# Mutations in a minibinder modelled against CheW

A loop arginine stood out in the binding site on the purine-binding chemotaxis protein CheW from Nevskiaceae, where it met a strand, a loop and a helix of an 87-residue minibinder. Every structure and binding effect described here was computed rather than measured.

Target sequence: MSTAATQAMRRGDSVSRWVCFGAGEQLYGLPILSVQEVLRDVQIEPVPGVAEAVLGVLNLRGNVITVIDLRQRLGVPASTPGADARIVVVEHRGESFGLLVDRVADVRKIIDAAIKPAPEVGADGGAVRVHGIYTCDGIPLILLDPASLIEDMRFVA

Starting binder sequence: NNNETYYIDFFRPLPKKKGYTVFLVITSWIDNGVKKFEPELVPDGDNEELDKELDEILEELGVGVKTNFTDEEIEELVKKVEEKLKQ

The predicted pose of the binder on its target:
């Protein structure tokens, strides 16, 4: 009898796709349509004193984009970016921002019914709301709210 | 080599085909000390005819695994794929 398989197919009618990336030992995701690009080997122009998580700006085809350090935004211990570091360009409400991540892992198709509720994440400088947590083979993926990465950031006064 | 780790090196949305957004995704990994790159075309939804068309586009353009993939080469690939998607 395949009742469990039948129920999973019914619950799996609603799926979503997520771009997955790392900061420290943890994986995070953003909805695929919130991600405009993943960039490599990008030079960031430093901008002093705006907020702890803001590294600076970059020029993407004539558009100035603020770059946020995901580790600092989430309260993950600081680290020098390695060779796998990438900038994830995130779009929200017509505005674009860069997100420096340790690596970009993959795109995952997730059955929405399998997403579990989760508390906010983040550093003392601002919480980041989450859509939920999806666990595959014991490995959690924290699904971030793209608006919260940018809108709820605490600025250095 | 089954424990190789794969990463997305490049990701960009392209024009829609059959109502789906198509992404150019370049995956990278280390194979015996050599960094490799492989482009893929990934739609935002499930459609078997589209999947076949996207595979055919990459085959027609002769694009496969590379050991060097410059930003200029990536932009050229983007343009060629965009042209194919419009056909």
């Amino acid at each position: 009898m395949s009742t469990a398989a039948t129920q999973a197919m019914r619950r799996g009618d609603s799926v979503s796709r997520w771009v997955c990336f790392g900061a420290g030992e943890q994986l995070y995701g953003l909805p695929i349509l919130s991600v405009q690009e993943v960039l490599r080997d990008v030079q960031i122009e430093p901008v002093p004193g705006v907020a702890e998580a803001v590294l600076g700006v970059l020029n993407l085809r004539g558009n100035v984009i603020t770059v946020i350090d995901l580790r600092q935004r989430l309260g993950v211990p600081a680290s020098t970016p390695g060779a796998d570091a990438r900038i994830v360009v995130v779009e929200h409400r017509g505005e674009s921002f860069g997100l420096l991540v340790d690596r970009v892992a993959d795109v995952r198709k997730i059955i929405d019914a399998a997403i579990k509720p989760a508390p906010e994440v983040g550093a003392d400088g601002g919480a980041v709301r989450v859509h939920g947590i999806y666990t595959c083979d014991g490995i959690p993926l924290i699904l971030l709210d793209p608006a919260s990465l940018i809108e709820d950031m605490r600025f250095v006064a | 080599n089954n424990n190789e780790t794969y990463y997305i090196d490049f990701f960009r949305p392209l024009p829609k085909k059959k109502g789906y957004t198509v992404f150019l995704v370049i995956t990278s990994w280390i194979d015996n000390g050599v960094k490799k790159f492989e482009p893929e075309l990934v739609p935002d939804g499930d459609n078997e005819e589209l999947d076949k068309e996207l595979d055919e586009i990459l085959e027609e353009l002769g694009v496969g695994v590379k050991t060097n993939f410059t930003d200029e080469e990536i932009e050229e690939l983007v343009k060629k794929v965009e042209e194919k998607l419009k056909q």

That arginine, target R40, lay beside the binder's first strand, which paired with the backbone of target V38 and V104. Each mutant was made from, and compared with, the best design so far, called the working design.

## D9K+F11A

In the first strand, binder D9 formed salt bridges with target R40 and R86, while F11 lay against target V19, I32, V35, E37 and V38. The mutations were predicted to be highly detrimental to binding and were dropped. No reliable pose emerged. Charge repulsion and lost hydrophobic contact could each have contributed.

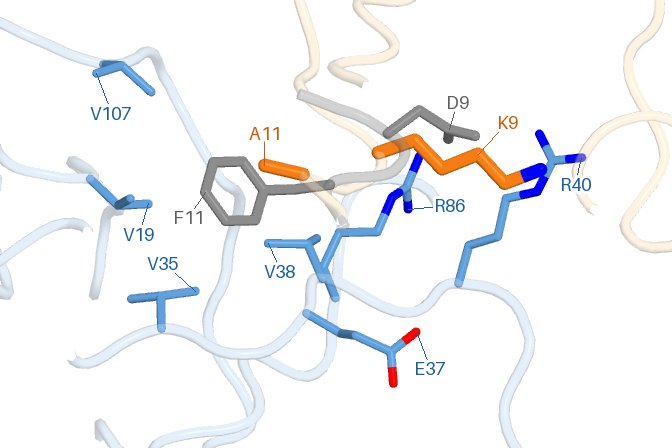
D9K+F11A laid onto the earlier design's pose, with old side chains in gray, new ones in orange and target residues, including V19, V38, R40 and R86, in blue. Throughout, dashed lines are the polar contacts of just the one model drawn; the discussion ignores those that don't recur across predictions.

## Y6P+F11Y

Binder loop residue Y6 grazed target A105, and F11 occupied the hydrophobic patch around target V19 and V38. Predicted binding strength was higher, and this mutant became the working design. Y11 kept the backbone pairing with target V38 and exchanged target I32 for Q36, while P6 still only grazed A105. Binder D44 gained contact with target I32 but lost its hydrogen bond to R17. These mixed changes did not clearly explain the gain.

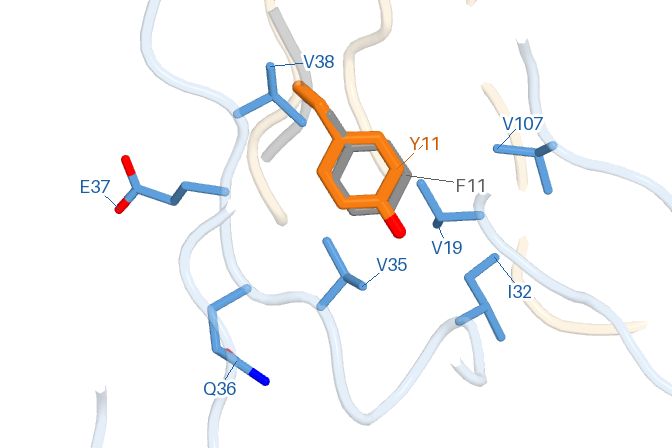
F11Y among target V19, I32, V35, Q36 and V38.

## P6D+D9P+F69Y

Binder P6 brushed target A105, D9 bridged target R40 and R86, and the loop backbone at F69 hydrogen-bonded to R40. The mutant was expected to bind far less tightly and was discarded. The pose changed: D6 now met target V38, R40 and R86, while P9 and Y69 made no lasting contact. Proline lacks an amide hydrogen and may have disrupted the strand.

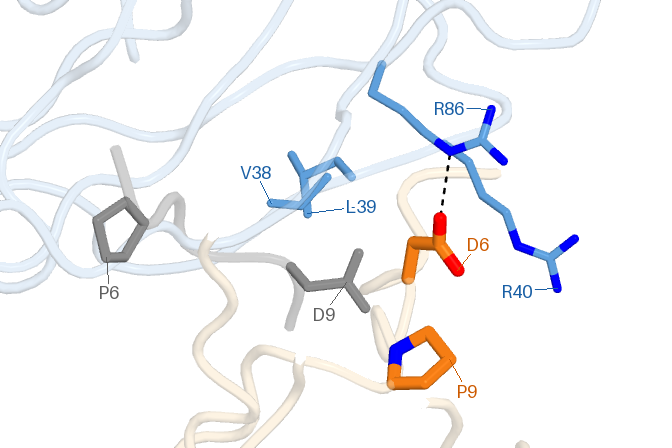
P6D and D9P near target V38, R40 and R86, with the old binder laid onto the new pose.

## F10V+Y11E

Binder F10 rested on target R40, and Y11 covered target V19 and V35 through V38. With both mutations in place, the modelled binder fell far short of the working design. V10 still touched R40, but E11 retained only its contact and backbone pairing with V38. A carboxylate probably suited this valine-rich patch poorly, although its effect was not separated from that of F10V.

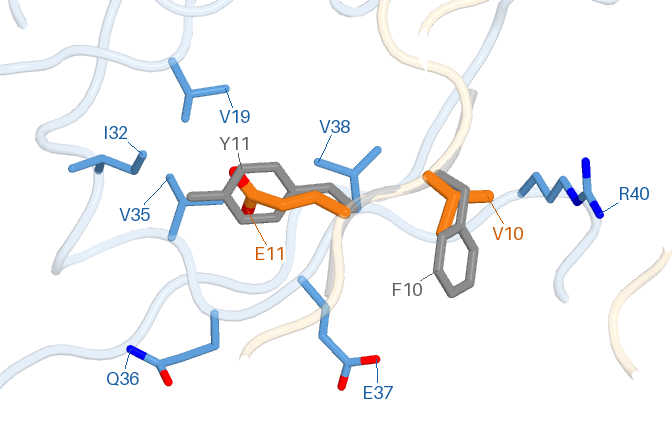
F10V+Y11E beside target V19, V35, V38 and R40.

## D9F+D46N+D71V

All three binder aspartates formed salt bridges: D9 with target R40 and R86, loop residue D46 with target R17 and K109, and D71, in the second helix, with R40. Next to the working design, the mutant was predicted to bind much worse and was not kept. It could not be placed confidently. Removing so much negative charge opposite basic residues was a plausible cause.

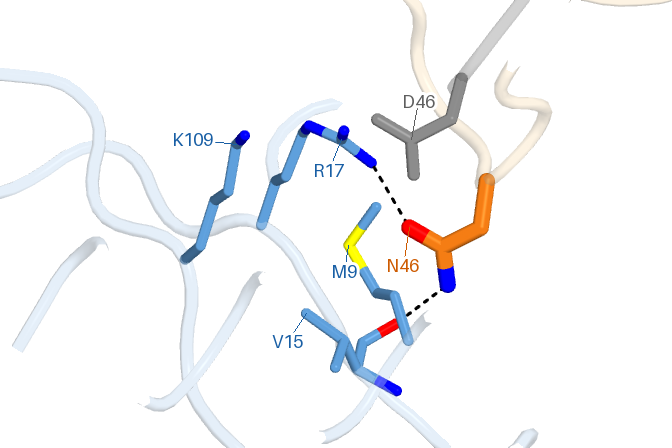
D46N with target M9, V15, R17 and K109.

## Y7S+D9Y

Binder Y7 lay against target D84 and R103, and D9 paired with target R40 and R86. The calculation placed this mutant about level with the working design, which was retained. S7 made only glancing contacts, whereas Y9 packed against R40 and hydrogen-bonded to it. These interactions may have offset the lost salt bridges, suggesting that position 9 did not strictly need an acid.

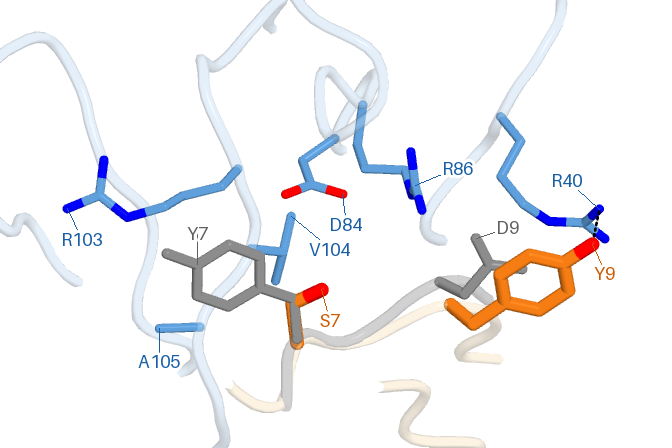
Y7S+D9Y near target R40, D84, R86 and R103.

## N1G+Y11M+N47D

Binder loop residues N1 and N47 had no persistent target contacts, while Y11 covered target V19 and V35 through V38. The mutations were predicted to benefit binding, and all three were carried forward. M11 touched target V19, I32, V38 and V107 and preserved the backbone pairing, and binder T21 and F23 gained contact with target L33. G1 only skimmed target A83, and D47 remained unengaged. A flexible, nonpolar methionine fitting the patch was the likeliest explanation, though it was not tested alone.

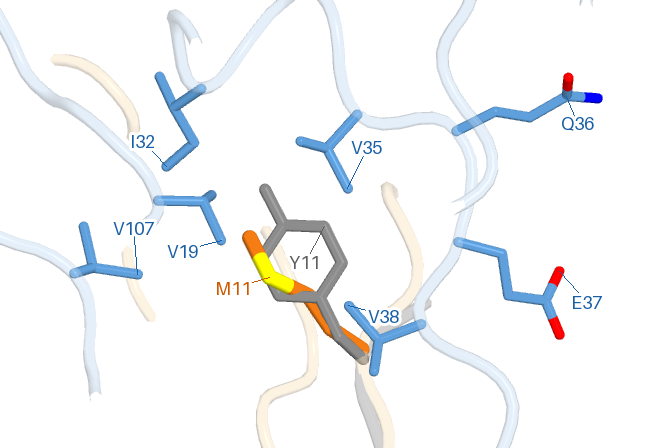
Y11M among target V19, I32, V38 and V107.

## I8V+R12Y

Binder I8 contacted target V38, V104 and D106, and R12 formed a salt bridge with target E37 near the like-charged target R61. Computed binding strength seemed level with the working design, so neither mutation was kept. V8 lost V38 but still paired with the V104 backbone, and Y12 only brushed E37 and R61. Relief of repulsion may have balanced the lost salt bridge.

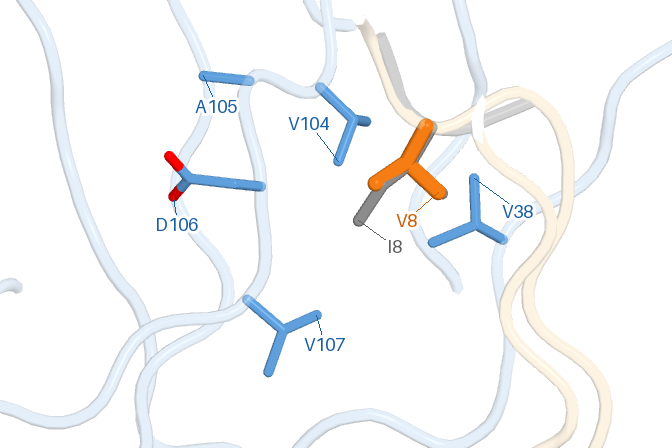
I8V beside target V38, V104 and D106.

## F10Y+P13R

Binder F10 lay against target E37 and R40, and P13, further along the strand, touched target Q36. The mutant was expected to bind more tightly and became the working design. Y10 hydrogen-bonded to E37. R13 paired with the Q36 backbone, hydrogen-bonded to the backbone of target L33 and V35, and formed a salt bridge with target E91. Replacing proline probably extended the strand pairing by freeing an amide, while adding a long side chain rich in hydrogen-bond donors.

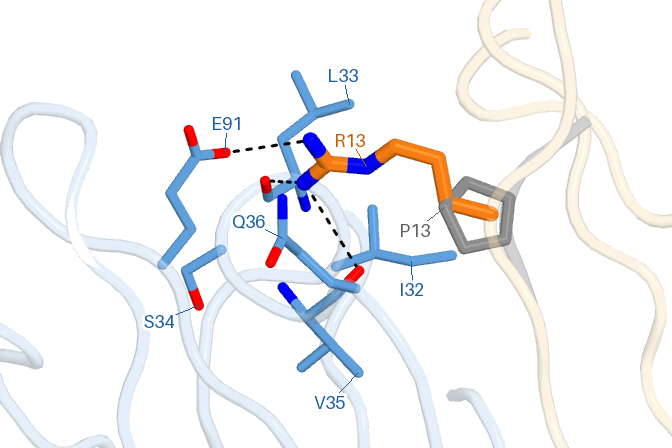
P13R with target L33, V35, Q36 and E91.

## G1N+Y10F

Binder G1 skimmed target A83 and D84, and Y10 hydrogen-bonded to target E37. With both reverted, the modelled binder appeared to match the working design, which stayed unchanged. N1 made no lasting contact, and F10 touched the target only lightly. The tyrosine hydroxyl thus seemed dispensable, pointing to P13R as the main source of the preceding gain.

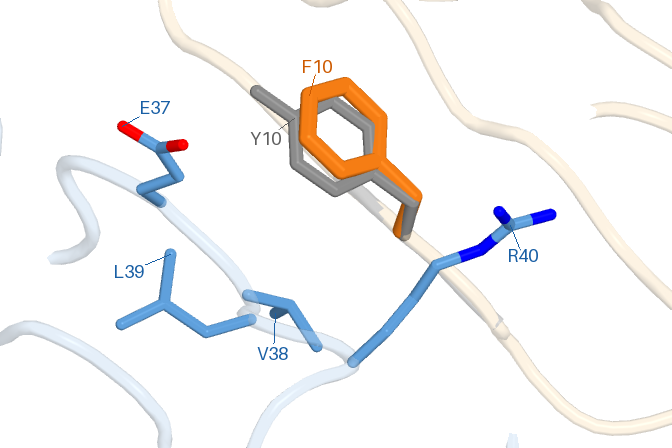
Y10F near target E37, V38 and R40.

## D9E+D46P+I74L

Binder D9 bridged target R40 and R86, D46 touched target M9 and bridged R17 and K109, and helix residue I74 grazed R40. The mutant was predicted to bind about as well as the working design and was not adopted. E9 preserved both salt bridges, and L74 still grazed R40. P46 kept only M9, so its lost bridges were perhaps minor, or offset by new contacts from binder N2 to target A83 and D84.

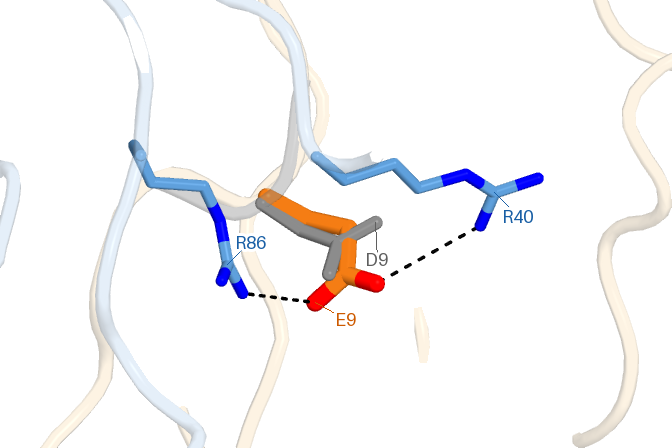
D9E with target R40 and R86.

## Y10Q+M11R+R13L

Binder Y10 engaged target E37, M11 sat against target V19, I32 and V38, and R13 reached target L33, V35, Q36 and E91. The prediction placed the mutant far below the working design, and it was rejected. No dependable pose was found. Putting a charge into the hydrophobic patch and removing the polar side chain at position 13 were both plausible causes.

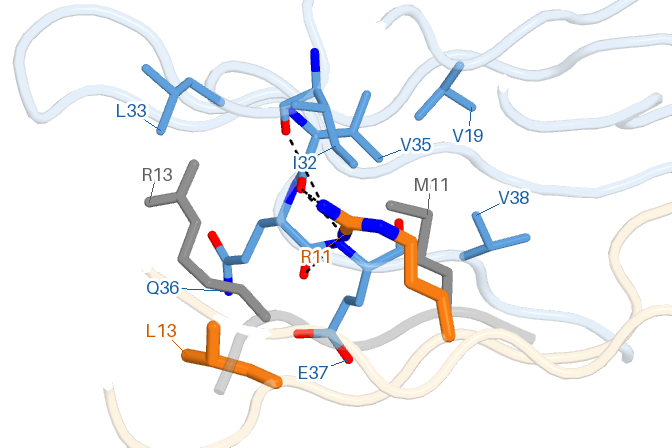
M11R and R13L near target V19, I32, L33, Q36 and V38.

## P6E+D46E

Binder P6 brushed target A105, and D46 contacted target M9, R17 and K109. These loop mutations were predicted to be roughly neutral for binding and were left out. E6 remained peripheral, while E46 kept both salt bridges and also packed against R17. The longer acid apparently did much the same job as the shorter one.

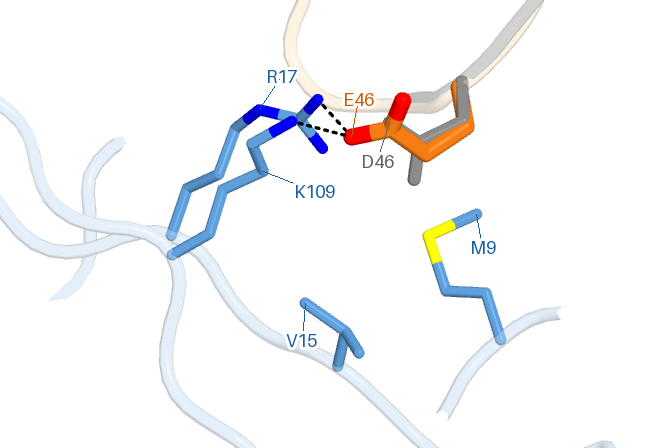
D46E beside target M9, R17 and K109.

## G1N+Y7R+Y10F

Binder G1 skimmed target A83 and D84, Y7 rested on target D84, R103 and A105, and Y10 hydrogen-bonded to target E37. Predicted binding strength was about the same, and the working design stood. N1 and F10 made little or no contact. R7 formed a salt bridge with D84 but lost R103 and A105, possibly an even trade of packing for charge pairing.

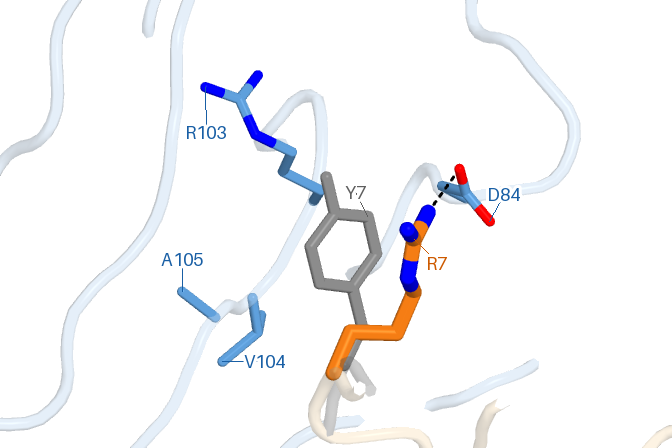
Y7R with target D84, R103 and A105.

## R12A+D71T

Binder R12 and D71 formed salt bridges with target E37 and R40, respectively. The mutant was expected to bind about as tightly as the working design and did not replace it. A12 and T71 made only light contacts. Neither bridge seemed essential, perhaps because surface ion pairs gain little over their interactions with water.

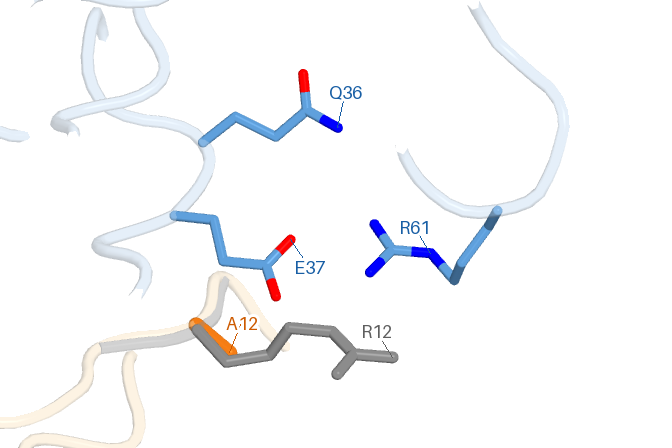
R12A near target Q36, E37 and R61.

## Y10F+F69L

Binder Y10 hydrogen-bonded to target E37, and the F69 backbone to target R40. With these mutations, the binder appeared in the calculation to match the working design, which was retained. F10 still packed against E37, and L69 kept the bond to R40, as might be expected of a backbone interaction.

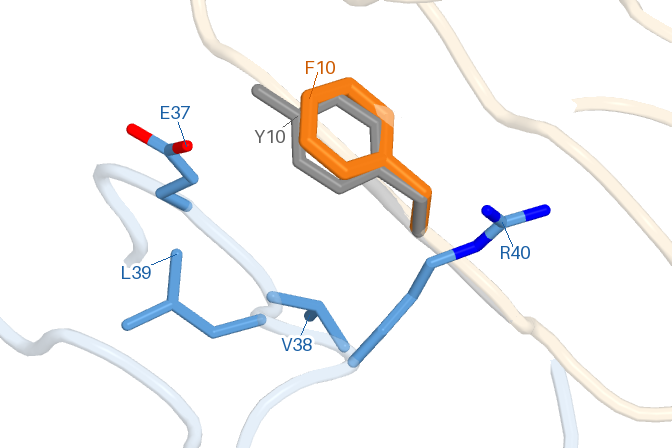
Y10F beside target E37, V38, L39 and R40.

## The resulting design and the target's preferences

The best design overall was the one produced by F10Y+P13R. It differed from the start by N1G+Y6P+F10Y+F11M+P13R+N47D and was predicted to bind far better, with a confidently modelled interface.

Final binder sequence: GNNETPYIDYMRRLPKKKGYTVFLVITSWIDNGVKKFEPELVPDGDDEELDKELDEILEELGVGVKTNFTDEEIEELVKKVEEKLKQ

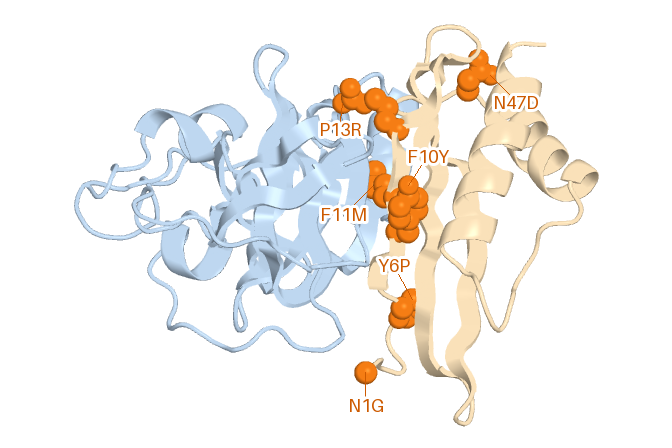
The whole final complex, with the target in pale blue, the binder in pale orange and side chains that differ from the start as orange spheres.

The predictions favored an interface carried by binder positions 7 to 13, with the backbone at 8, 11 and 13 paired to target V104, V38 and Q36. Position 11 called for a sizeable uncharged side chain against target V19, I32 and V38, with methionine in the highest-ranked designs. At position 13, they favored arginine, which reached target E91 and the backbone of L33 and V35. Position 9 suited a side chain able to bond with target R40, either an acid or, in one mutant, tyrosine.

Binder positions 7, 10 and 12 were more permissive, and the acids at 46 and 71 could each be lost in separate mutants. The changes to avoid, all seen only in combinations, were alanine or a charged residue at 11, lysine or proline at 9, leucine at 13, and removal of the acids at 9, 46 and 71 together.